Q: The target is a bacterial Rieske domain-containing protein.

Target sequence: MVTEMVEEYTKICAEADISEGEVRTFDINGRPIAVAKYEGNIYAVDDICTHDGGDLGEGDVIKGQIQCPRHGARFDLKTGEVTRMPAVFAIETHEVKIVAGEVYVAVPA

Starting minibinder sequence: SMQAIIMGIFDYLYESADKGIDASKEIPIFFEEVKARGPLDEVKKLLEKQIQLAEENKDADDEDPFMKKNVPAYKKYFSQLLKLIKEAQ

This is the structural model for those sequences.
Amino acid sequence: MVTEMVEEYTKICAEADISEGEVRTFDINGRPIAVAKYEGNIYAVDDICTHDGGDLGEGDVIKGQIQCPRHGARFDLKTGEVTRMPAVFAIETHEVKIVAGEVYVAVPA
Amino acid sequence: SMQAIIMGIFDYLYESADKGIDASKEIPIFFEEVKARGPLDEVKKLLEKQIQLAEENKDADDEDPFMKKNVPAYKKYFSQLLKLIKEAQ
């Protein structure tokens, strides 16, 4: 039997509480998660830059990317893949659902 | 872990370039570590991506001049390591 990863959705805020281009950080199941709105869509990614551990929630949203404030590494919000050096490894992305105007994020317990 | 080893290699090369320290002698050592530990294909893909990003960064108009200054060194080191990996395949 394949090891199953249990996805657990956590309600974090109203969709309207996150402004376009804003990044907010939430602690979900003990993990710091950066949640961003870009072009009306909500994205959730790990808050930790894979280059040096910088807090991505302290950074910026630029052209669908989240930029680490320490050395300017960037990651695609949809895929988590590196789009600007010096980061080498992608960040993890997390599923987002909007239900009745509330944002839910799936982060394994 | 293997990811930590790979991160350590890239961090060393980035930091050496940033400090103006010549890391060329370490490239064969890093190659042997990657070869011995196994994920040659993954490291090859990561190096190809990093070279692509370095080239894109040299023309970026919205970014850290320190990174732009060091792009030639980053690209040199990644290309040296990539060449050894390709020759082993």

A: All structures and binding outcomes here are computed predictions, so experiments might show something different.

Q: Does M7Q bring about stronger binding than the starting sequence has?

A: Yes, much stronger binding is predicted, and this design becomes the parent sequence. In the binder's first helix, Met7 rests against target Phe89. Gln7 instead lies against target His51 and Val88 and hydrogen bonds to the backbone of Pro86 and Val88. Its amide probably satisfies exposed backbone groups in this target loop, which methionine cannot do. Binder Asp62 also gains a salt bridge to target Lys63.

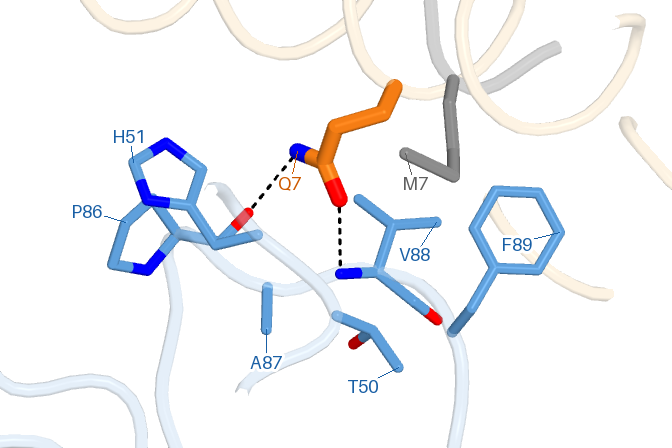
M7Q near target His51, Pro86, Val88 and Phe89, with the old side chain gray, the new one orange and target residues blue. Each close-up shows one of several predicted models, with close polar atoms joined by dashes; the discussion ignores those that don't recur across predictions.

Q: Would you keep the Q7S variant or drop it?

A: Drop it; predicted binding suffers badly. The design has no reliable modelled placement on the target, so its contacts can't be read. Serine is polar too, but probably too short to reach the backbone groups that binder Gln7 engages.

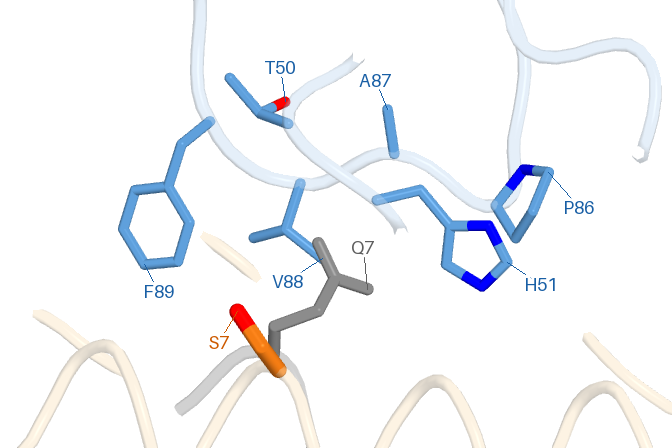
Q7S beside target His51, Pro86 and Val88.

Q: Is this binder improved by Q3I?

A: It appears not; modelled binding worsens, and Gln3 stays in the binder's first helix. Both glutamine and isoleucine lean on target Phe89, so the contacts don't explain the loss.

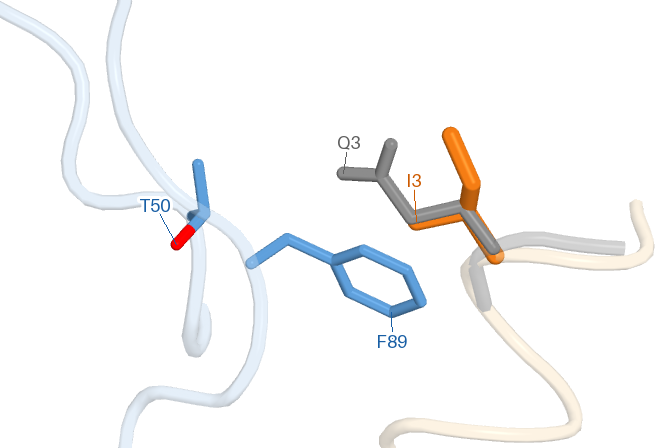
Q3I with target Thr50 and Phe89.

Q: Can you tell me whether Q3H improves affinity for the target?

A: No, predicted affinity is about steady, and the parent sequence stands. Histidine meets target Phe89 as glutamine does, and seems an adequate substitute there.

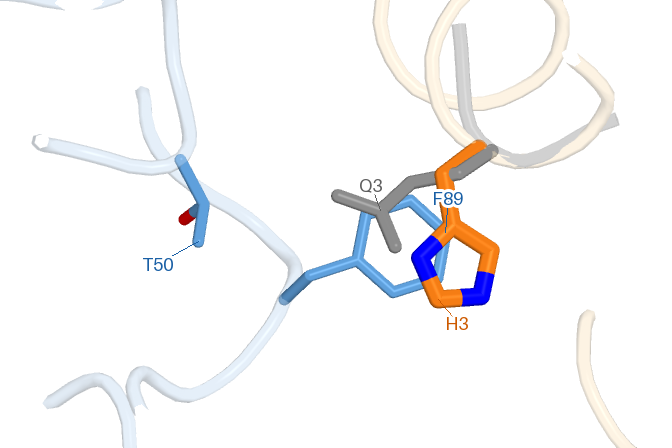
Q3H with target Thr50 and Phe89.

Q: Does L53V give stronger binding than the parent sequence?

A: No; computed binding roughly matches it, so Leu53 stays. From the binder's third helix, leucine touches target Val82 and Thr83, while the shorter valine touches Thr83 and Arg84. One modest contact may simply replace another.

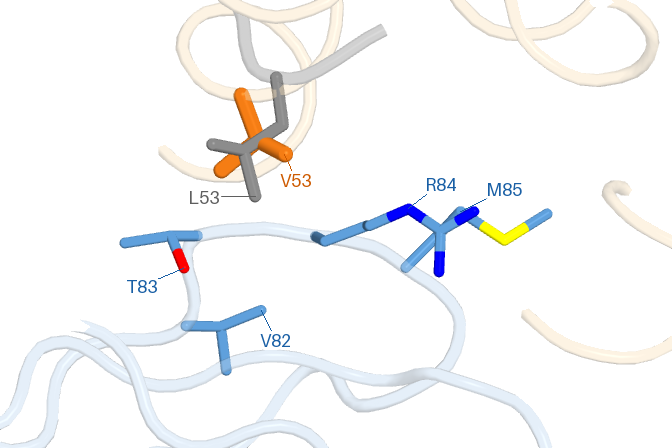
L53V along target Val82, Thr83, Arg84 and Met85.

Q: Would you keep L46F or drop it?

A: Drop it; binding is predicted to fall sharply. Leu46, in the binder's third helix, fits against target Val88 and Phe89, whereas phenylalanine retains only Phe89. Binder Gln50 loses its hold on target Val88 and the Ala87 backbone, and binder Tyr14 loses target Met85. The bulky ring probably shifts the interface. New contacts from binder Asp64 to target Arg84 and binder Phe78 to target Met85 don't compensate.

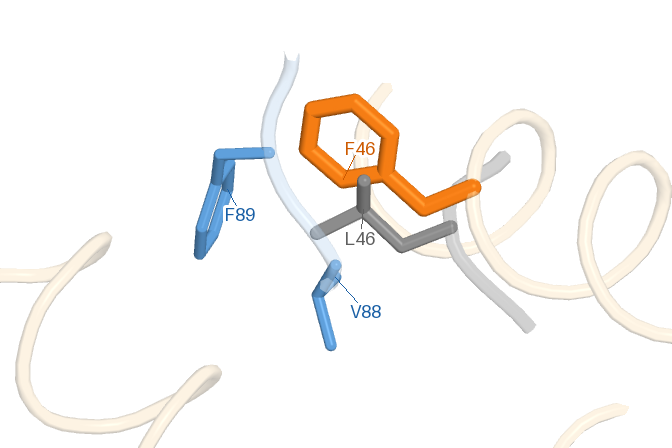
L46F next to target Val88 and Phe89.

Q: Is the binder improved by I5F+K49H+N57L?

A: It appears so in the predictions, and this becomes the parent sequence. In the binder's third helix, Lys49 only grazes target Val82, while His49 sits against it and hydrogen bonds to its backbone. Further along, N57L trades a hydrogen bond to the target's Thr83 backbone for a faint contact with Arg84. Position 5, in the first helix, makes no lasting contact either way. Binder Asp62 gains a salt bridge to target Arg84. His49 is a plausible contributor, but this design can't separate the mutations.

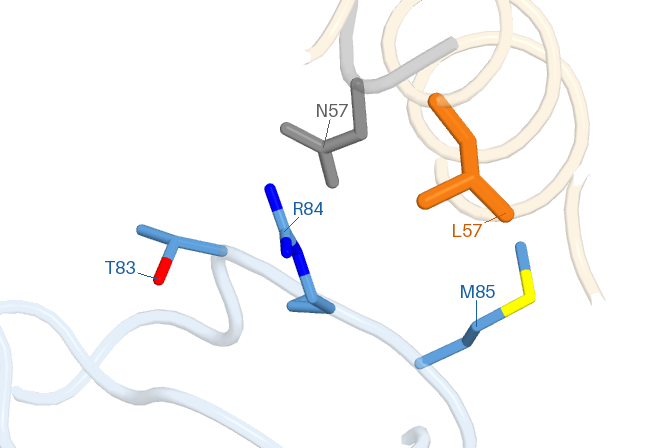
N57L near target Thr83, Arg84 and Met85.

Q: Does Q50F improve affinity?

A: No, predicted affinity drops, so Gln50 stays in the binder's third helix. It hydrogen bonds to the target's Ala87 backbone and touches Val88. Phenylalanine reaches target Val82, Met85 and Val88 but cannot make that bond. Binder His49 also loses its packing with Val82, and binder Asp61 its salt bridge to target Lys63. Broader nonpolar contact seems a poor trade for a well-placed amide.

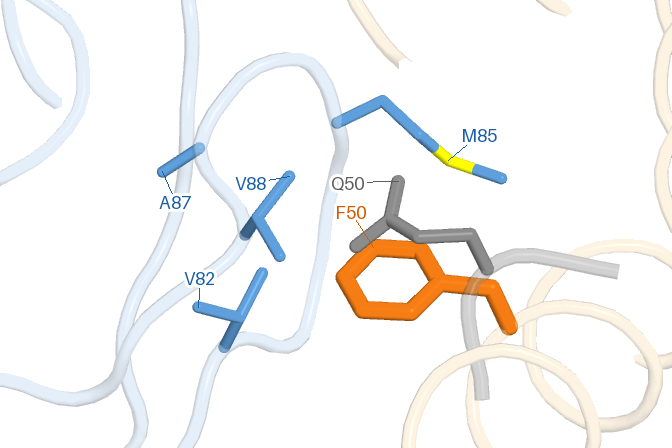
Q50F among target Val82, Met85, Ala87 and Val88.

Q: Does I6V+Y14E+A54D bring about stronger binding?

A: No, modelled binding weakens greatly, and none of these is kept. In the binder's first helix, Val6 retains isoleucine's contact with target Phe89, but Glu14 touches only target Pro86, where tyrosine covers Met85 too. In the third helix, Asp54 brushes Met85, whereas alanine has no stable contact. Binder Gln50 also loses target Val88. Carboxylates may suit this nonpolar patch poorly, though no single mutation can be blamed.

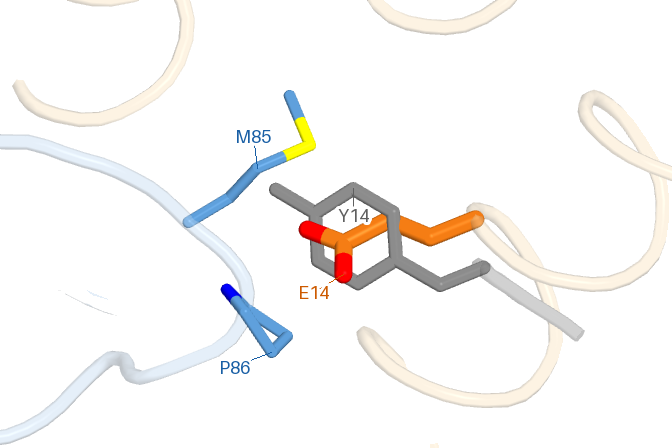
Y14E beside target Met85 and Pro86.

Q: Would you keep Q3E or drop it?

A: Either way; predicted binding hardly shifts, and the parent sequence keeps Gln3. Glutamate has nearly the same shape and still meets target Phe89, apparently with no penalty for its charge.

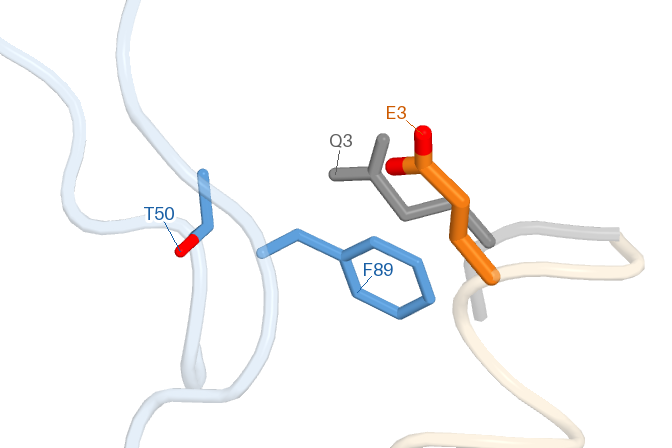
Q3E with target Thr50 and Phe89.

Q: Is the binder improved by D62L?

A: It appears not; computed binding is far worse, so Asp62 stays. From a binder loop, it forms salt bridges with target Arg74 and Arg84. Leucine finds no lasting partner, and binder Gln50 loses contact with target Val88. This basic patch seems to need the negative charge.

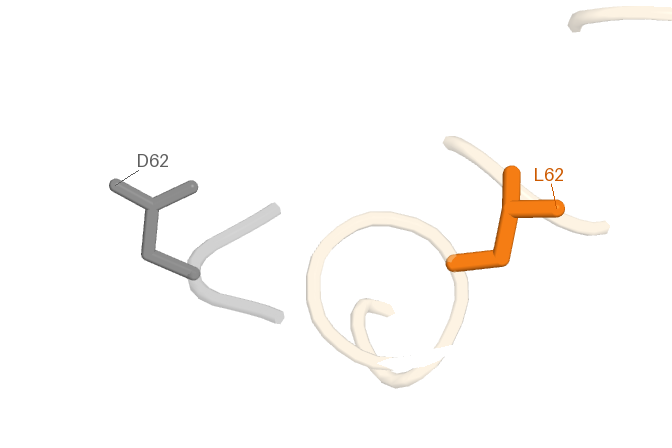
D62L, with the old binder laid onto the new pose and no target residue close enough to draw.

Q: Can you tell me whether Q7S+L57N+K75I improves affinity?

A: No, affinity is expected to drop, and the parent sequence stands. Binder Ser7 merely skims target Phe89, giving up glutamine's contact with His51 and its bonds to the Pro86 and Val88 backbone. Binder position 57 grazes target Arg84 either way, and position 75, in the fourth helix, has no stable contact before or after. Binder Ala54 gains target Met85, but binder Asp11 and Asp61 lose their links to target His51 and Lys63, respectively. Ser7 is the likeliest cause, given how Q7S fares alone.

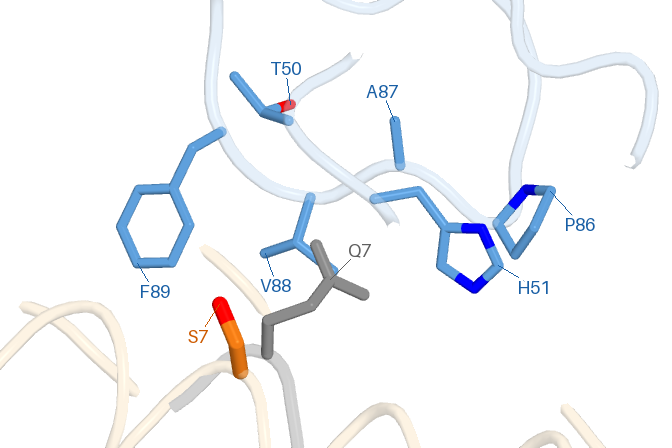
Q7S near target His51, Pro86, Val88 and Phe89.

Q: Does E63F give stronger binding than the parent sequence?

A: Yes, stronger binding is predicted, and the mutation is carried forward. In the parent sequence, the binder's loop residue Glu63 hardly reaches target Arg84. Phe63 lies against it, and neighbouring Asp62 gains a backbone hydrogen bond to the same arginine. An aromatic ring can sit well along an arginine side chain, which may help settle this loop.

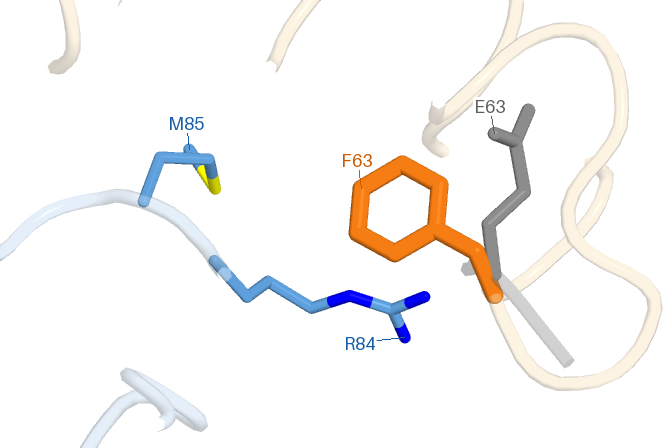
E63F beside target Arg84 and Met85.

Q: Would you keep Q7M or drop it?

A: Drop it; modelled binding suffers. Binder Met7 touches target Val88 and Phe89 but lacks glutamine's bonds to the Pro86 and Val88 backbone. Binder Asp11 loses its hydrogen bond to target His51, and binder Leu53 loses target Val82. Binder Leu57 and Met67 pick up target Met85 and Pro86, respectively, yet nonpolar contact again seems unable to replace the amide.

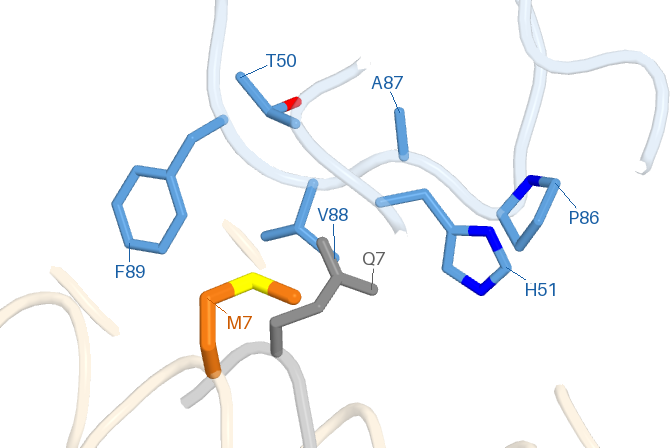
Q7M near target His51, Pro86, Val88 and Phe89.

Q: Is the binder improved by L57I+A60R+D61Y?

A: It appears not; predicted binding worsens greatly, and the design is set aside. Binder position 57 moves from target Arg84 to Met85. In the binder loop, Arg60 loses alanine's light touch on Arg84, and Tyr61 loses aspartate's salt bridge to target Lys63. Binder Asp62 also loses its bonds to Arg84, although binder Met67 gains contact there. A less negative loop probably suits these basic residues poorly, but the individual effects are unresolved.

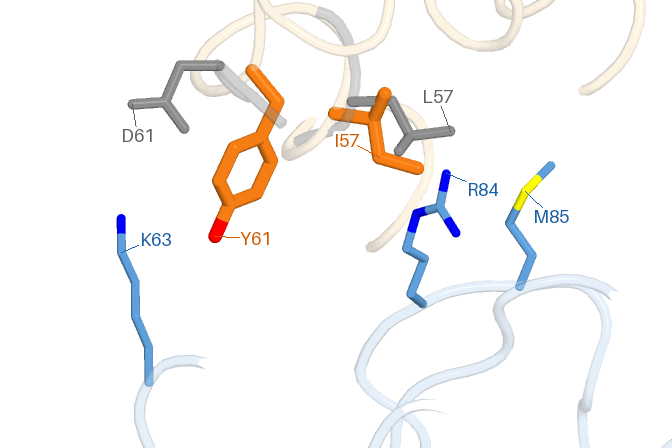
L57I+D61Y with target Lys63, Arg84 and Met85.

Q: Does Q3E improve affinity now that the binder carries Phe63?

A: No, computed affinity is again about steady, and Gln3 stays. Either side chain rests against target Phe89, as before.

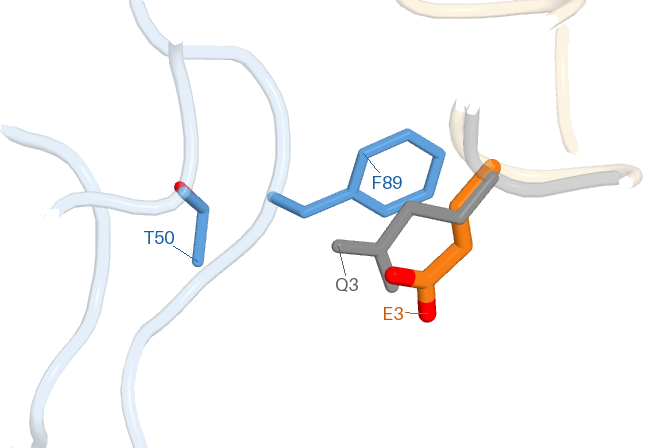
Q3E next to target Thr50 and Phe89.

Q: Does E42L bring about stronger binding?

A: No; predicted binding is about level with the parent sequence, which keeps Glu42. At this position in the binder's third helix, both side chains only skim target Phe89, probably too lightly for their chemistry to matter.

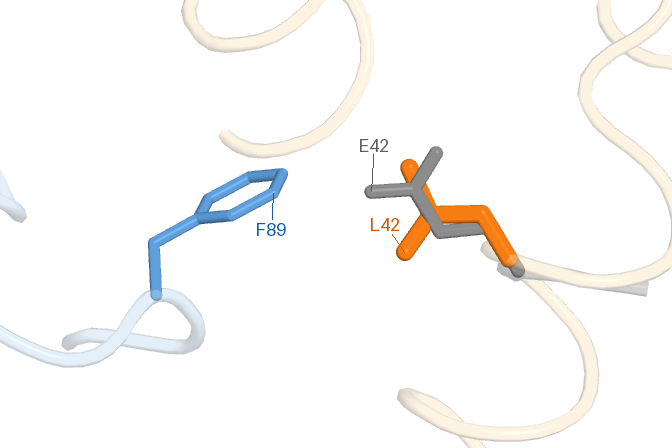
E42L near target Phe89.

Q: Would you keep F10V+D11L+E42T or drop it?

A: Drop it; modelled binding suffers heavily. In the binder's first helix, Val10 still meets target Val88 with a smaller side chain, and Leu11 touches target His51 without aspartate's hydrogen bond. Binder Thr42 loses the faint contact with target Phe89. Binder Gln7 switches from the target backbone at Pro86 and Val88 to that of Thr50. Binder Tyr14 gains target His51 and a bond to the Pro86 backbone, while binder Leu53 loses target Val82. The helix seems to sit differently, though which mutation causes that is unclear.

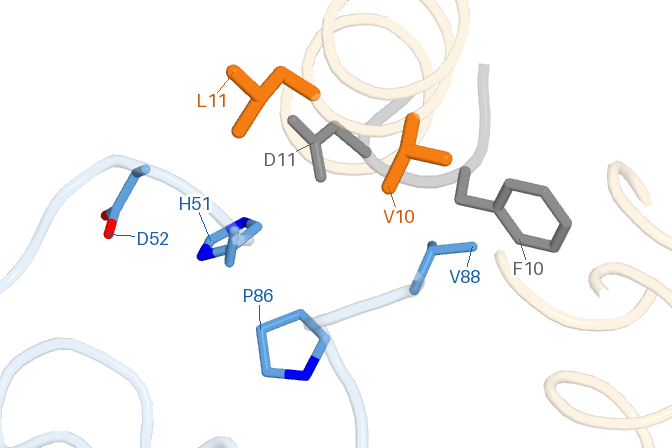
F10V+D11L with target His51, Asp52, Pro86 and Val88.

Q: Is the binder improved by H49M?

A: It appears not; predicted binding worsens, so His49 stays. Methionine keeps neither histidine's contact with target Val82 nor the hydrogen bond to its backbone. Binder Leu53 also loses Val82, while binder Leu57 gains target Met85. This single mutation suggests that histidine contributes in its own right.

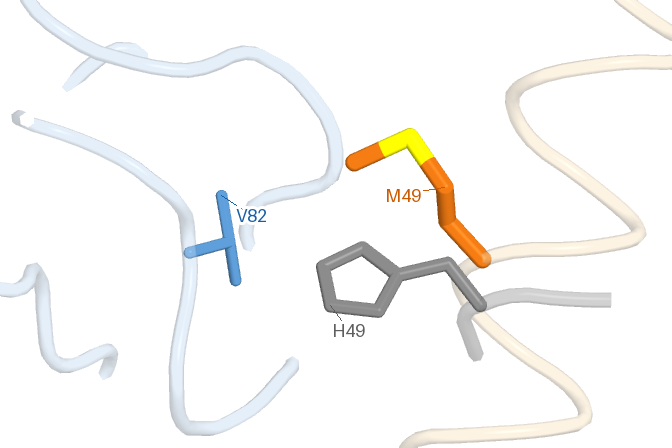
H49M beside target Val82.

Q: Which design is best overall?

A: The one carrying I5F+M7Q+K49H+N57L+E63F. It is predicted to bind far better than the starting sequence, and its interface is modelled with confidence.

Final sequence: SMQAFIQGIFDYLYESADKGIDASKEIPIFFEEVKARGPLDEVKKLLEHQIQLAEELKDADDFDPFMKKNVPAYKKYFSQLLKLIKEAQ

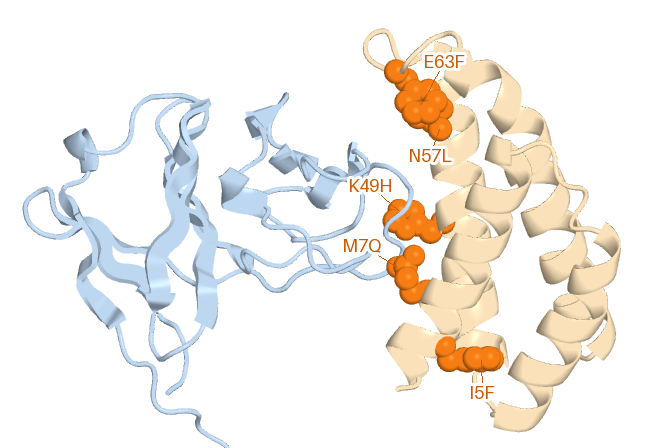
The whole final complex, with the target pale blue, the binder pale orange and side chains that differ from the start as orange spheres.

Q: What does this target want from a binder?

A: The predictions favor polar side chains that reach the backbone of the target loop from Val82 to Phe89. Binder Gln7 bonds to target Pro86 and Val88, binder Gln50 to target Ala87, and binder His49 to target Val82. Nonpolar replacements fare worse at each, as does the short serine at position 7.

Around those bonds, binder Ile6, Phe10, Tyr14, Leu46 and Tyr74 cover the loop's nonpolar side chains, and binder Asp11 bonds to target His51, although of these only Leu46 is varied alone. Opposite target Lys63, Arg74 and Arg84, the predictions favor an acidic binder loop, with Asp62 and probably Asp61, plus an aromatic ring at position 63.

Binder position 3 tolerates histidine or glutamate, position 42 leucine and position 53 valine, all without predicted gain. The predictions argue against isoleucine at 3, a bulky ring at 46, removing the binder loop's negative charge, and trading the hydrogen bonds at 7, 49 or 50 for more hydrophobic surface.